How does a small helical protein grip a surface made mostly of loops? On this bacterial rubredoxin-like domain-containing protein, the site mixes isoleucine, proline and cysteine side chains with backbone polar groups and acidic residues. A binder has to cover the greasy parts without stranding the polar ones.

The target sequence is: MNTRAFFKLSYGLYLITSKNGDNANGYIANTAFQVTADPPQIAISCHKNNYSAGIIDKSGNFVISVLEKDTPSEFIGLFGYNSGREKNKFEAIDYNTGKTGAPIVKNNSVAFFECEVVDKFDVGSHILFIGKVVNSELLHEDKSSLTYDYYRDVKKGHAPKNAPTYIDKSEIRNEEPKKTEDDATDLGGCFTCPICGYVYDPEQGDETQGIPPGTAFADLPDDWICPICAAAKSEFVSEN

The starting design, a 72-residue minibinder, is: DEEEMRYMVAYYQEAYKSMSDEEARAFYRESIAKLEKIMAFLKEKGTPGARRMLKNTRFFREVFQRLLALAQ

This is the structural model for those sequences.
Amino acid sequence: MNTRAFFKLSYGLYLITSKNGDNANGYIANTAFQVTADPPQIAISCHKNNYSAGIIDKSGNFVISVLEKDTPSEFIGLFGYNSGREKNKFEAIDYNTGKTGAPIVKNNSVAFFECEVVDKFDVGSHILFIGKVVNSELLHEDKSSLTYDYYRDVKKGHAPKNAPTYIDKSEIRNEEPKKTEDDATDLGGCFTCPICGYVYDPEQGDETQGIPPGTAFADLPDDWICPICAAAKSEFVSEN
Amino acid sequence: DEEEMRYMVAYYQEAYKSMSDEEARAFYRESIAKLEKIMAFLKEKGTPGARRMLKNTRFFREVFQRLLALAQ
């Protein structure tokens, strides 16, 4: 299976909120898409271990807030990396109670959708919820939504650490390599780790494993690994 | 961060699900050993670049330690 193929799927970035009685939660999702236009229905995917899965299942409702392009990373971190209601995610955030009872977070959002669950599917690690849209509002007509690709490539400077293609520029090199005086400088180019984004640069080598500058990727030992995440040499992909 | 750790553990469990339990344990132990040697080099070098790289290498070493613990 070629796991890099999955990066060609396009995703947005969304805040999904829900409430059942006194139990409320929000989580960050890239898996939200419209499935029908008439009636308008949206699908979301929620990991079974996420506190929200039980809340959505019991309440039958959820709200999708479409994050704006300039959403602060701190806001995403509040909902993406913390456990459920024990962190009191909503104490620091303004929200409205929607007609479904679920919280509506308008901060950092260009639109929202209030949904009633009409079906669900257990797909293994996740539950797929299908929601009929019962209310929607456009909050900022002139602002762009946040896409997963933009979040990965721009707001963190690299892919998010939990994405399959995370690249940390601090591991690429410490100094600019000097070019050889040879007119035919063919070291075979750079190779990228598809898991963490580490770039093997032949001009730099890899001193952590005793590989001198000027070593082509093809000449690396078969047991050479990504010095960040231990990915095998065979998993690396040419940048050409 | 604990959420990023859980994500990467789940990612590797899916990626390596075709390995037998014994093969997976051996792979995780080998990966930990290799990363620990690289971490020792980075600690000794001590440059700003080495310290940044060490932080990320330490994260993935911890991922494999959790994978190994779950595979026991």
């Amino acid at each position: 299976m070629n796991t890099r193929a999955f990066f060609k799927l396009s995703y947005g970035l969304y805040l999904i909120t829900s409430k059942n009685g006194d139990n409320a939660n929000g989580y960050i999702a890239n898996t939200a898409f419209q499935v029908t236009a008439d009636p308008p229905q949206i699908a979301i995917s929620c990991h079974k271990n996420n506190y929200s899965a039980g809340i959505i299942d019991k309440s039958g409702n959820f709200v999708i807030s479409v994050l704006e392009k300039d959403t602060p990373s701190e806001f995403i971190g509040l909902f993406g990396y913390n456990s459920g209601r024990e962190k009191n995610k909503f104490e620091a955030i303004d929200y409205n109670t929607g007609k479904t009872g679920a919280p509506i977070v308008k901060n950092n959002s260009v639109a929202f959708f209030e949904c009633e669950v009409v079906d669900k599917f257990d797909v293994g690690s996740h539950i797929l919820f299908i929601g009929k849209v019962v209310n929607s509002e456009l909050l900022h007509e002139d602002k762009s939504s946040l896409t997963y690709d933009y979040y990965r490539d721009v707001k963190k400077g690299h892919a998010p650490k939990n994405a399959p293609t995370y690249i940390d520029k601090s591991e690429i090199r410490n100094e600019e390599p000097k070019k050889t005086e040879d007119d035919a400088t063919d070291l075979g180019g750079c190779f990228t780790c598809p898991i963490c984004g580490y770039v093997y640069d032949p001009e730099q080598g890899d001193e952590t494993q005793g590989i001198p500058p000027g070593t082509a990727f093809a000449d690396l030992p078969d047991d050479w690994i990504c010095p960040i995440c231990a990915a095998a040499k065979s998993e690396f992909v040419s940048e050409n | 961060d604990e959420e990023e750790m859980r994500y990467m553990v789940a990612y590797y469990q899916e990626a390596y699900k075709s390995m037998s339990d014994e093969e997976a344990r051996a792979f995780y132990r080998e990966s930990i050993a290799k990363l620990e040697k690289i971490m020792a080099f980075l600690k000794e070098k001590g440059t700003p670049g080495a310290r940044r790289m060490l932080k990320n290498t330490r994260f993935f070493r911890e991922v494999f330690q959790r994978l190994l613990a779950l595979a026991q």

All structures and outcomes here come from computation, and none from experiment.

At the start, binder helix 1 touches target Ile195, helix 2 runs past target Glu207 to Gln209, Ile225, Pro227 and Ala230, and helix 3 covers target Cys196 and Pro227 to Ala230. Mutations are always in the binder, and each variant is built on and compared with the running best.

The variant p.Leu35Phe comes out far behind in the prediction. Leu35, on helix 2, rests against target Ala230, whereas the phenylalanine version finds no reliable binding pose. The ring may be too bulky for a spot so close to the target's backbone.

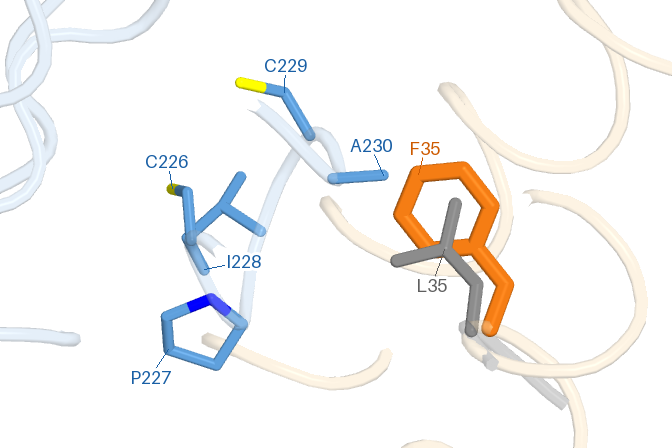
The p.Leu35Phe mutation beside target Cys226 to Ala230, with the old side chain gray, the new one orange and target residues blue. Each close-up shows one of several predicted models, with close polar atoms joined by dashes; the discussion ignores those that don't recur across predictions.

With p.Ile38Asn, the modelled interface deteriorates sharply. Ile38 sits mid-helix 2 against target Thr208, Gln209, Ile225 and Pro227. Asparagine puts a polar amide in place of that branched hydrocarbon, and the complex can no longer be modelled with confidence.

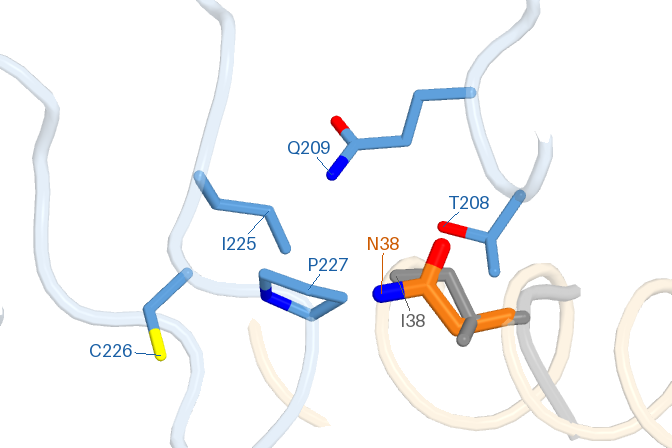
Position 38 in p.Ile38Asn, with target Thr208, Gln209 and Ile225 to Pro227.

At the same position, p.Ile38Ala is expected to reduce affinity greatly, again leaving no dependable pose. Alanine is nonpolar but much shorter, which suggests that this spot needs filling as well as greasy chemistry.

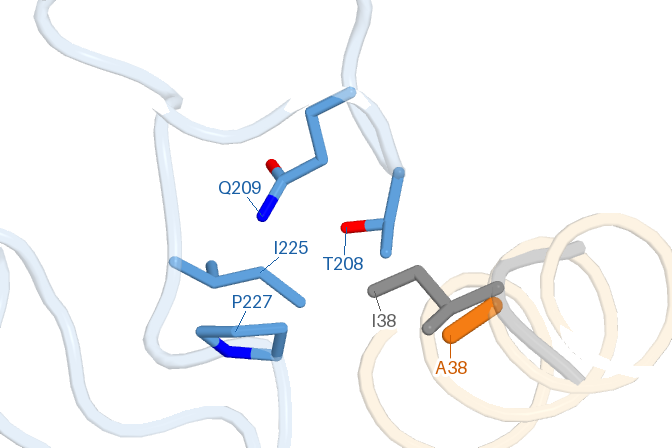
The p.Ile38Ala mutation near target Thr208, Gln209, Ile225 and Pro227.

The pair p.Phe41Tyr/p.Leu42Arg falls far behind in the prediction. Both original residues lean on target Thr208, and Phe41 also meets Glu207. Adding a hydroxyl and a positive charge here leaves the binder's placement uncertain, though either mutation could be responsible.

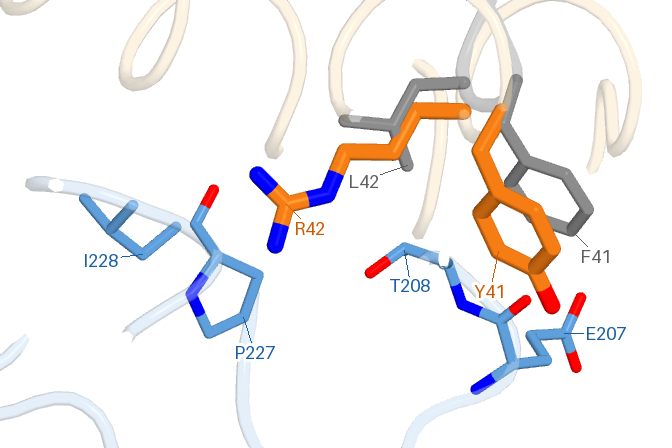
Both side chains of p.Phe41Tyr/p.Leu42Arg, with target Glu207, Thr208, Pro227 and Ile228.

On helix 3, p.Phe60Leu makes the modelled interface deteriorate severely. Phe60 lies across target Cys196, Ile228 and Cys229, while leucine yields no trustworthy pose. Being hydrophobic is apparently not enough here.

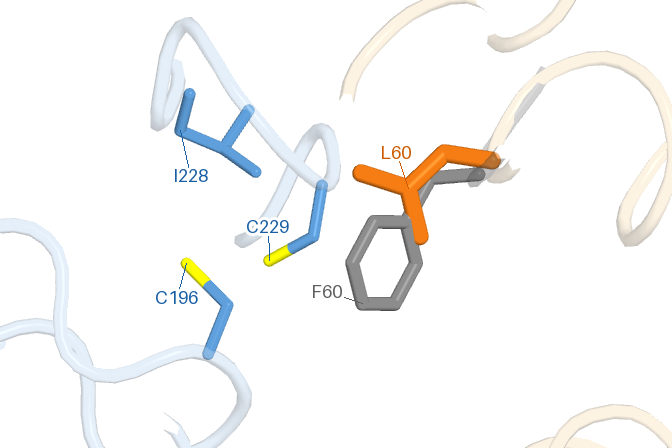
The p.Phe60Leu mutation facing target Cys196, Ile228 and Cys229.

The variant p.Ser31Arg is expected to enhance affinity. Ser31, on helix 2, only grazes target Ala230. Arginine lies against Ile225 and Ala230 and hydrogen-bonds to the Ala230 backbone, with the binder in a different pose. Its long stem and donor-rich tip plausibly suit this mix of hydrocarbon and backbone, and it joins the running best.

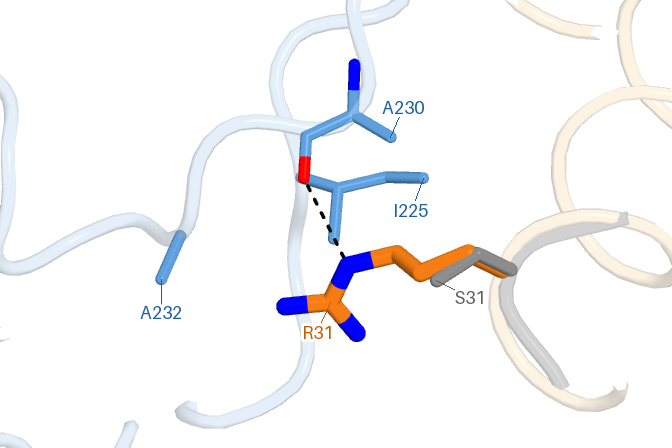
The p.Ser31Arg mutation alongside target Ile225, Ala230 and Ala232.

With p.Phe60Met, the design comes out far behind in the prediction. The pose shifts, and methionine keeps target Cys229 but lets go of Cys196 and Ile228. A flexible chain seems a poor substitute for the ring's broad face.

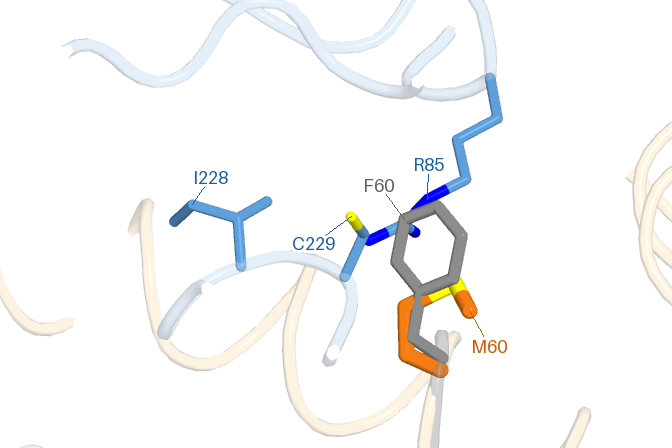
Position 60 in p.Phe60Met, with target Arg85, Ile228 and Cys229.

The modelled interface improves with p.Lys34Arg/p.Asn56Lys. On helix 2, Arg34 retains lysine's hydrogen bond to the target Asp223 backbone and its contact with Ile225, and adds a hydrogen bond to Gln209. On helix 3, Lys56 touches target Ile228 as asparagine did. The pose shifts, and binder Ile38 loses Ile225. Arginine's branched tip can bridge separate acceptors, but the credit cannot be divided between the mutations. Both are carried forward.

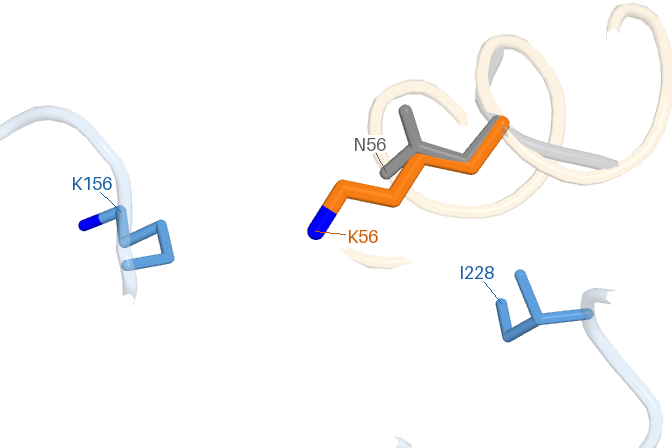
The p.Asn56Lys mutation of this pair, near target Lys156 and Ile228.

Back at position 60, p.Phe60His is expected to reduce affinity. In a shifted pose, histidine holds on to target Ile228 and Cys229 but not Cys196. Its smaller, more polar ring probably covers the patch less well.

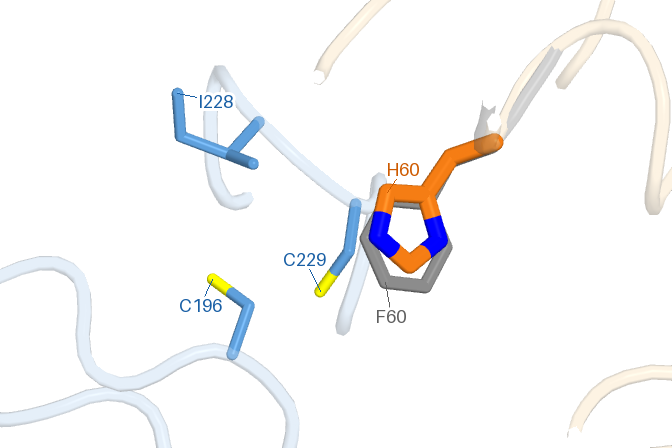
The p.Phe60His mutation opposite target Cys196, Ile228 and Cys229.

Tried on the updated running best, p.Phe60Met again lands far behind in the prediction. Methionine touches target Thr165 and Cys229, and binder Arg52 meets target Glu171 as the pose moves. These additions evidently do not make up for losing Cys196 and Ile228.

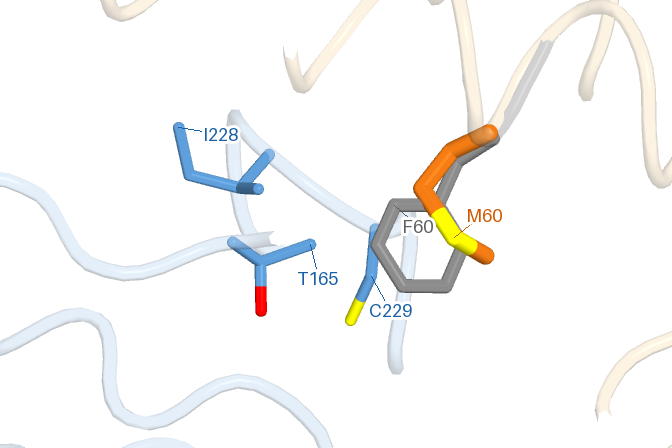
The p.Phe60Met mutation with target Thr165, Ile228 and Cys229.

The variant p.Glu44Ala leaves predicted affinity about level. Neither side chain at this helix 2 position makes lasting contact with the target, so there is little to gain or lose, although the pose shifts. Glu44 stays.

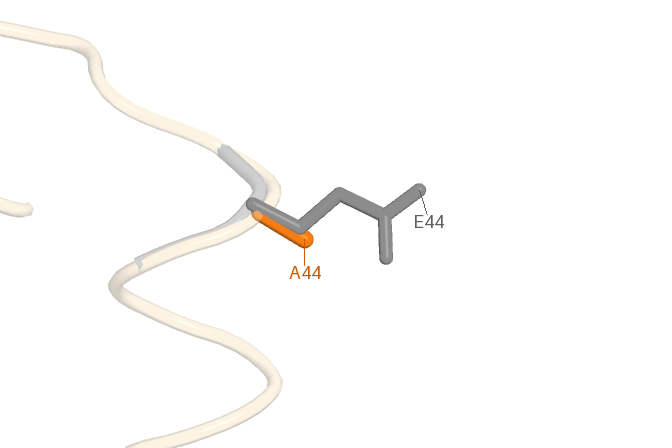
The p.Glu44Ala mutation, with no target residue close enough to draw.

On helix 1, p.Met8Phe roughly ties in the prediction. Met8 brushes target Ile195, and phenylalanine packs against it in a shifted pose. Binder Tyr11 and Tyr12 already contact that residue, perhaps making another ring redundant. Met8 is retained.

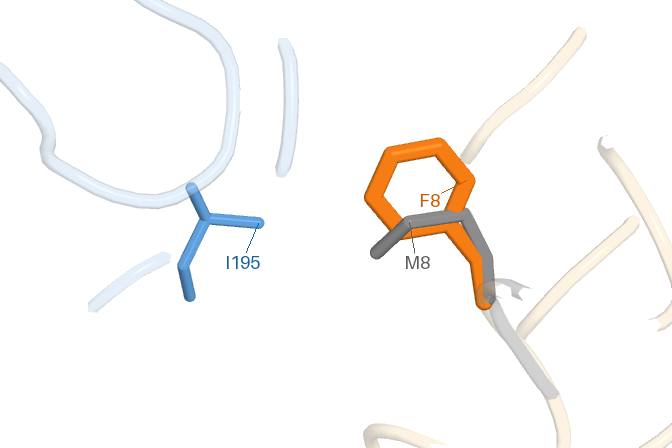
The p.Met8Phe mutation next to target Ile195.

With p.Ile38Gln, the modelled interface deteriorates heavily. Glutamine trades isoleucine's packing on target Thr208, Gln209 and Pro227 for a hydrogen bond to Thr208. As the pose shifts, binder Leu35 gains target Cys229, but Leu42 loses Thr208 and Lys45 stops packing against Glu207. Together with asparagine and alanine, this points to a need for nonpolar bulk.

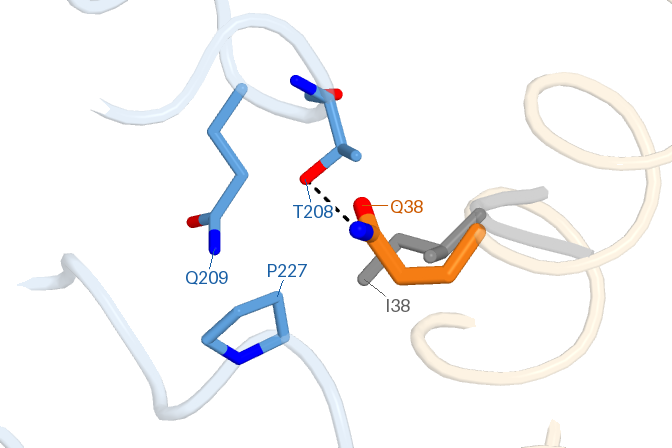
The p.Ile38Gln mutation among target Thr208, Gln209 and Pro227.

The variant p.Thr57Leu is expected to reduce affinity substantially. Thr57, on helix 3, hydrogen-bonds to the backbone of target Pro227. Leucine has no hydroxyl and instead presses on Pro227 and Ile228. The binder moves, bringing its Phe60 onto target Ile195 and costing Lys45 its packing on Glu207. The extra hydrocarbon likely covers a backbone carbonyl without satisfying it.

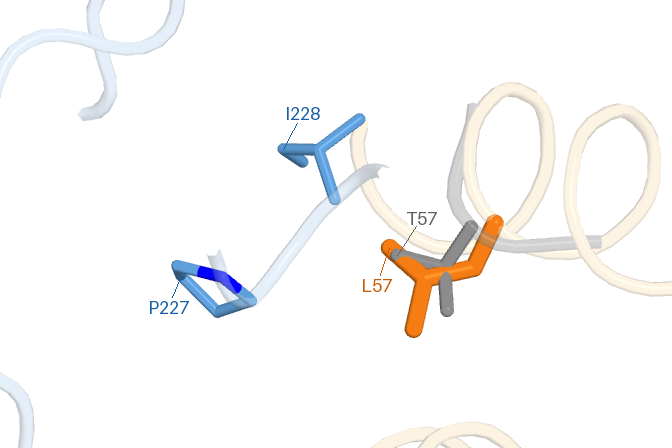
The p.Thr57Leu mutation against target Pro227 and Ile228.

The combination p.Lys56Arg/p.Phe64Ser comes out far behind in the prediction. Arg56 keeps target Ile228 and adds a hydrogen bond to the Cys196 backbone, while Ser64, further along helix 3, gives up phenylalanine's contact with Ala230. The pose shifts, and binder Arg34 loses its bond to target Gln209. Removing the ring is a plausible cause, but neither mutation is tested alone.

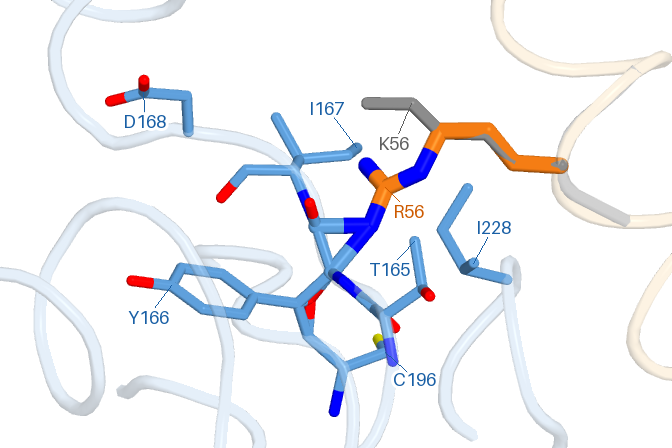
The p.Lys56Arg mutation of this pair, with target Thr165 to Asp168, Cys196 and Ile228.

With p.Phe60Gln, the modelled interface deteriorates. Glutamine keeps only target Cys229, and binder Tyr12 slips off target Ile195 in the shifted pose. Every substitute modelled here with a usable pose loses Cys196, suggesting that phenylalanine's span matters. The contacts do not explain why glutamine costs less than methionine.

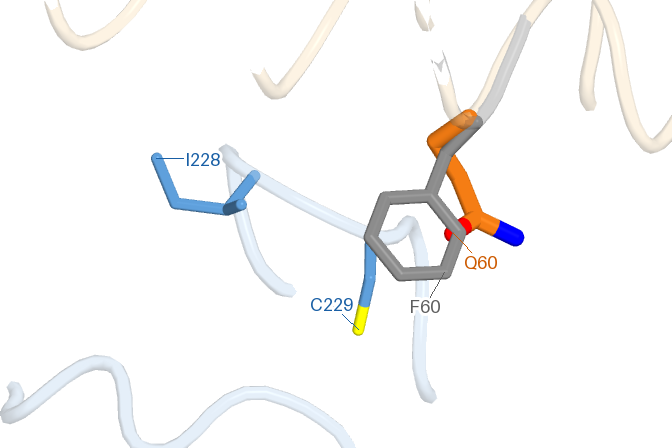
The p.Phe60Gln mutation beside target Ile228 and Cys229.

The variant p.Ala15Lys comes out ahead in the prediction. Ala15, on helix 1, has no stable partner on the target, whereas lysine forms a salt bridge with Glu235 as the pose adjusts. Its length and positive charge seem to bring an unused carboxylate into the interface, and it enters the running best.

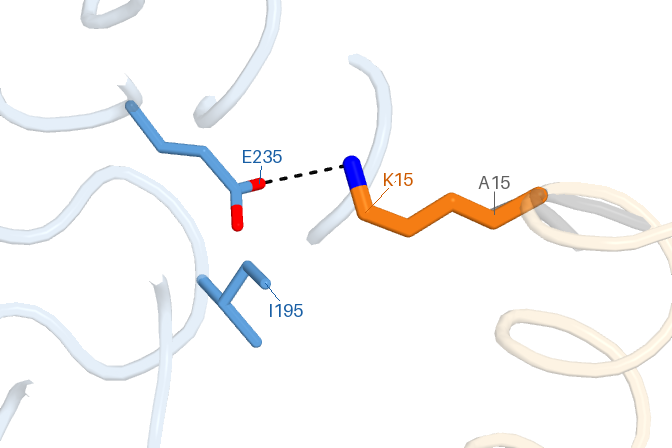
The p.Ala15Lys mutation with target Ile195 and Glu235.

The pair p.Arg34Tyr/p.Thr57Glu is expected to reduce affinity by a wide margin. In a shifted pose, Tyr34 keeps target Ile225 but lacks arginine's hydrogen bonds to Gln209 and the Asp223 backbone. Glu57 crowds against Pro227 and Ile228 without threonine's backbone bond, which a charged carboxylate cannot donate. This echoes leucine at position 57, although either mutation may contribute.

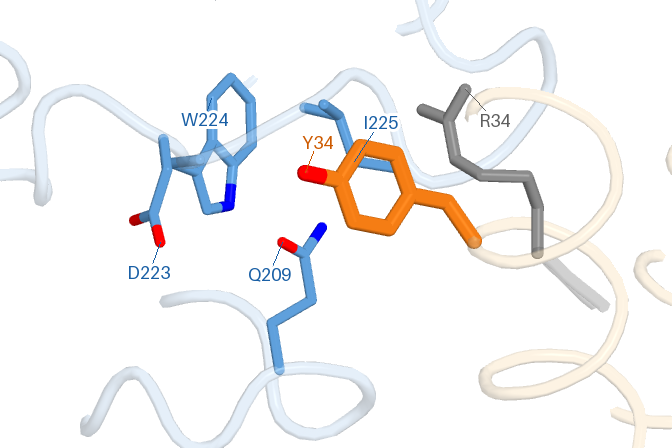
The p.Arg34Tyr mutation of this pair, near target Gln209 and Asp223 to Ile225.

The best design overall carries p.Ala15Lys/p.Ser31Arg/p.Lys34Arg/p.Asn56Lys and comes out far ahead of the start in the prediction. Its interface is confidently modelled, and in it binder Lys56 also hydrogen-bonds to target His158.

Its sequence is: DEEEMRYMVAYYQEKYKSMSDEEARAFYRERIARLEKIMAFLKEKGTPGARRMLKKTRFFREVFQRLLALAQ

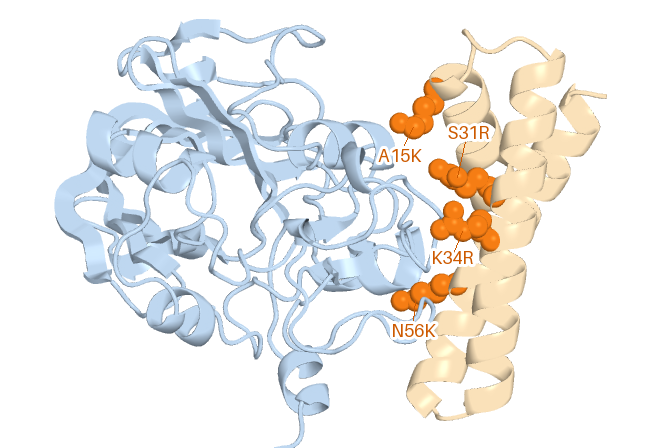
The final complex, with the target pale blue, the binder pale orange and side chains that differ from the start as orange spheres.

For this target, the predictions favor a closely fitted nonpolar center. Binder position 38 wants isoleucine's bulk against target Thr208, Gln209 and Pro227, position 60 wants phenylalanine across Cys196, Ile228 and Cys229, and position 35 prefers leucine to a larger ring at Ala230. Among these, position 57 appears to need a small donor, threonine, for the Pro227 backbone. Binder Tyr11 and Tyr12 on target Ile195, Phe41 and Leu42 on Thr208, and Met53 on Pro227 and Ile228 round out the packing, though none is tested singly.

Around that center, the predictions favor long, positively charged side chains with a partner in reach: binder Lys15 for target Glu235, Arg31 for the Ala230 backbone, and Arg34, for Gln209 and the Asp223 backbone, together with Lys56. Lys45 keeps its salt bridge to target Glu207. They argue against shrinking the central hydrophobic residues, making them polar, or trading a backbone hydrogen bond for extra bulk.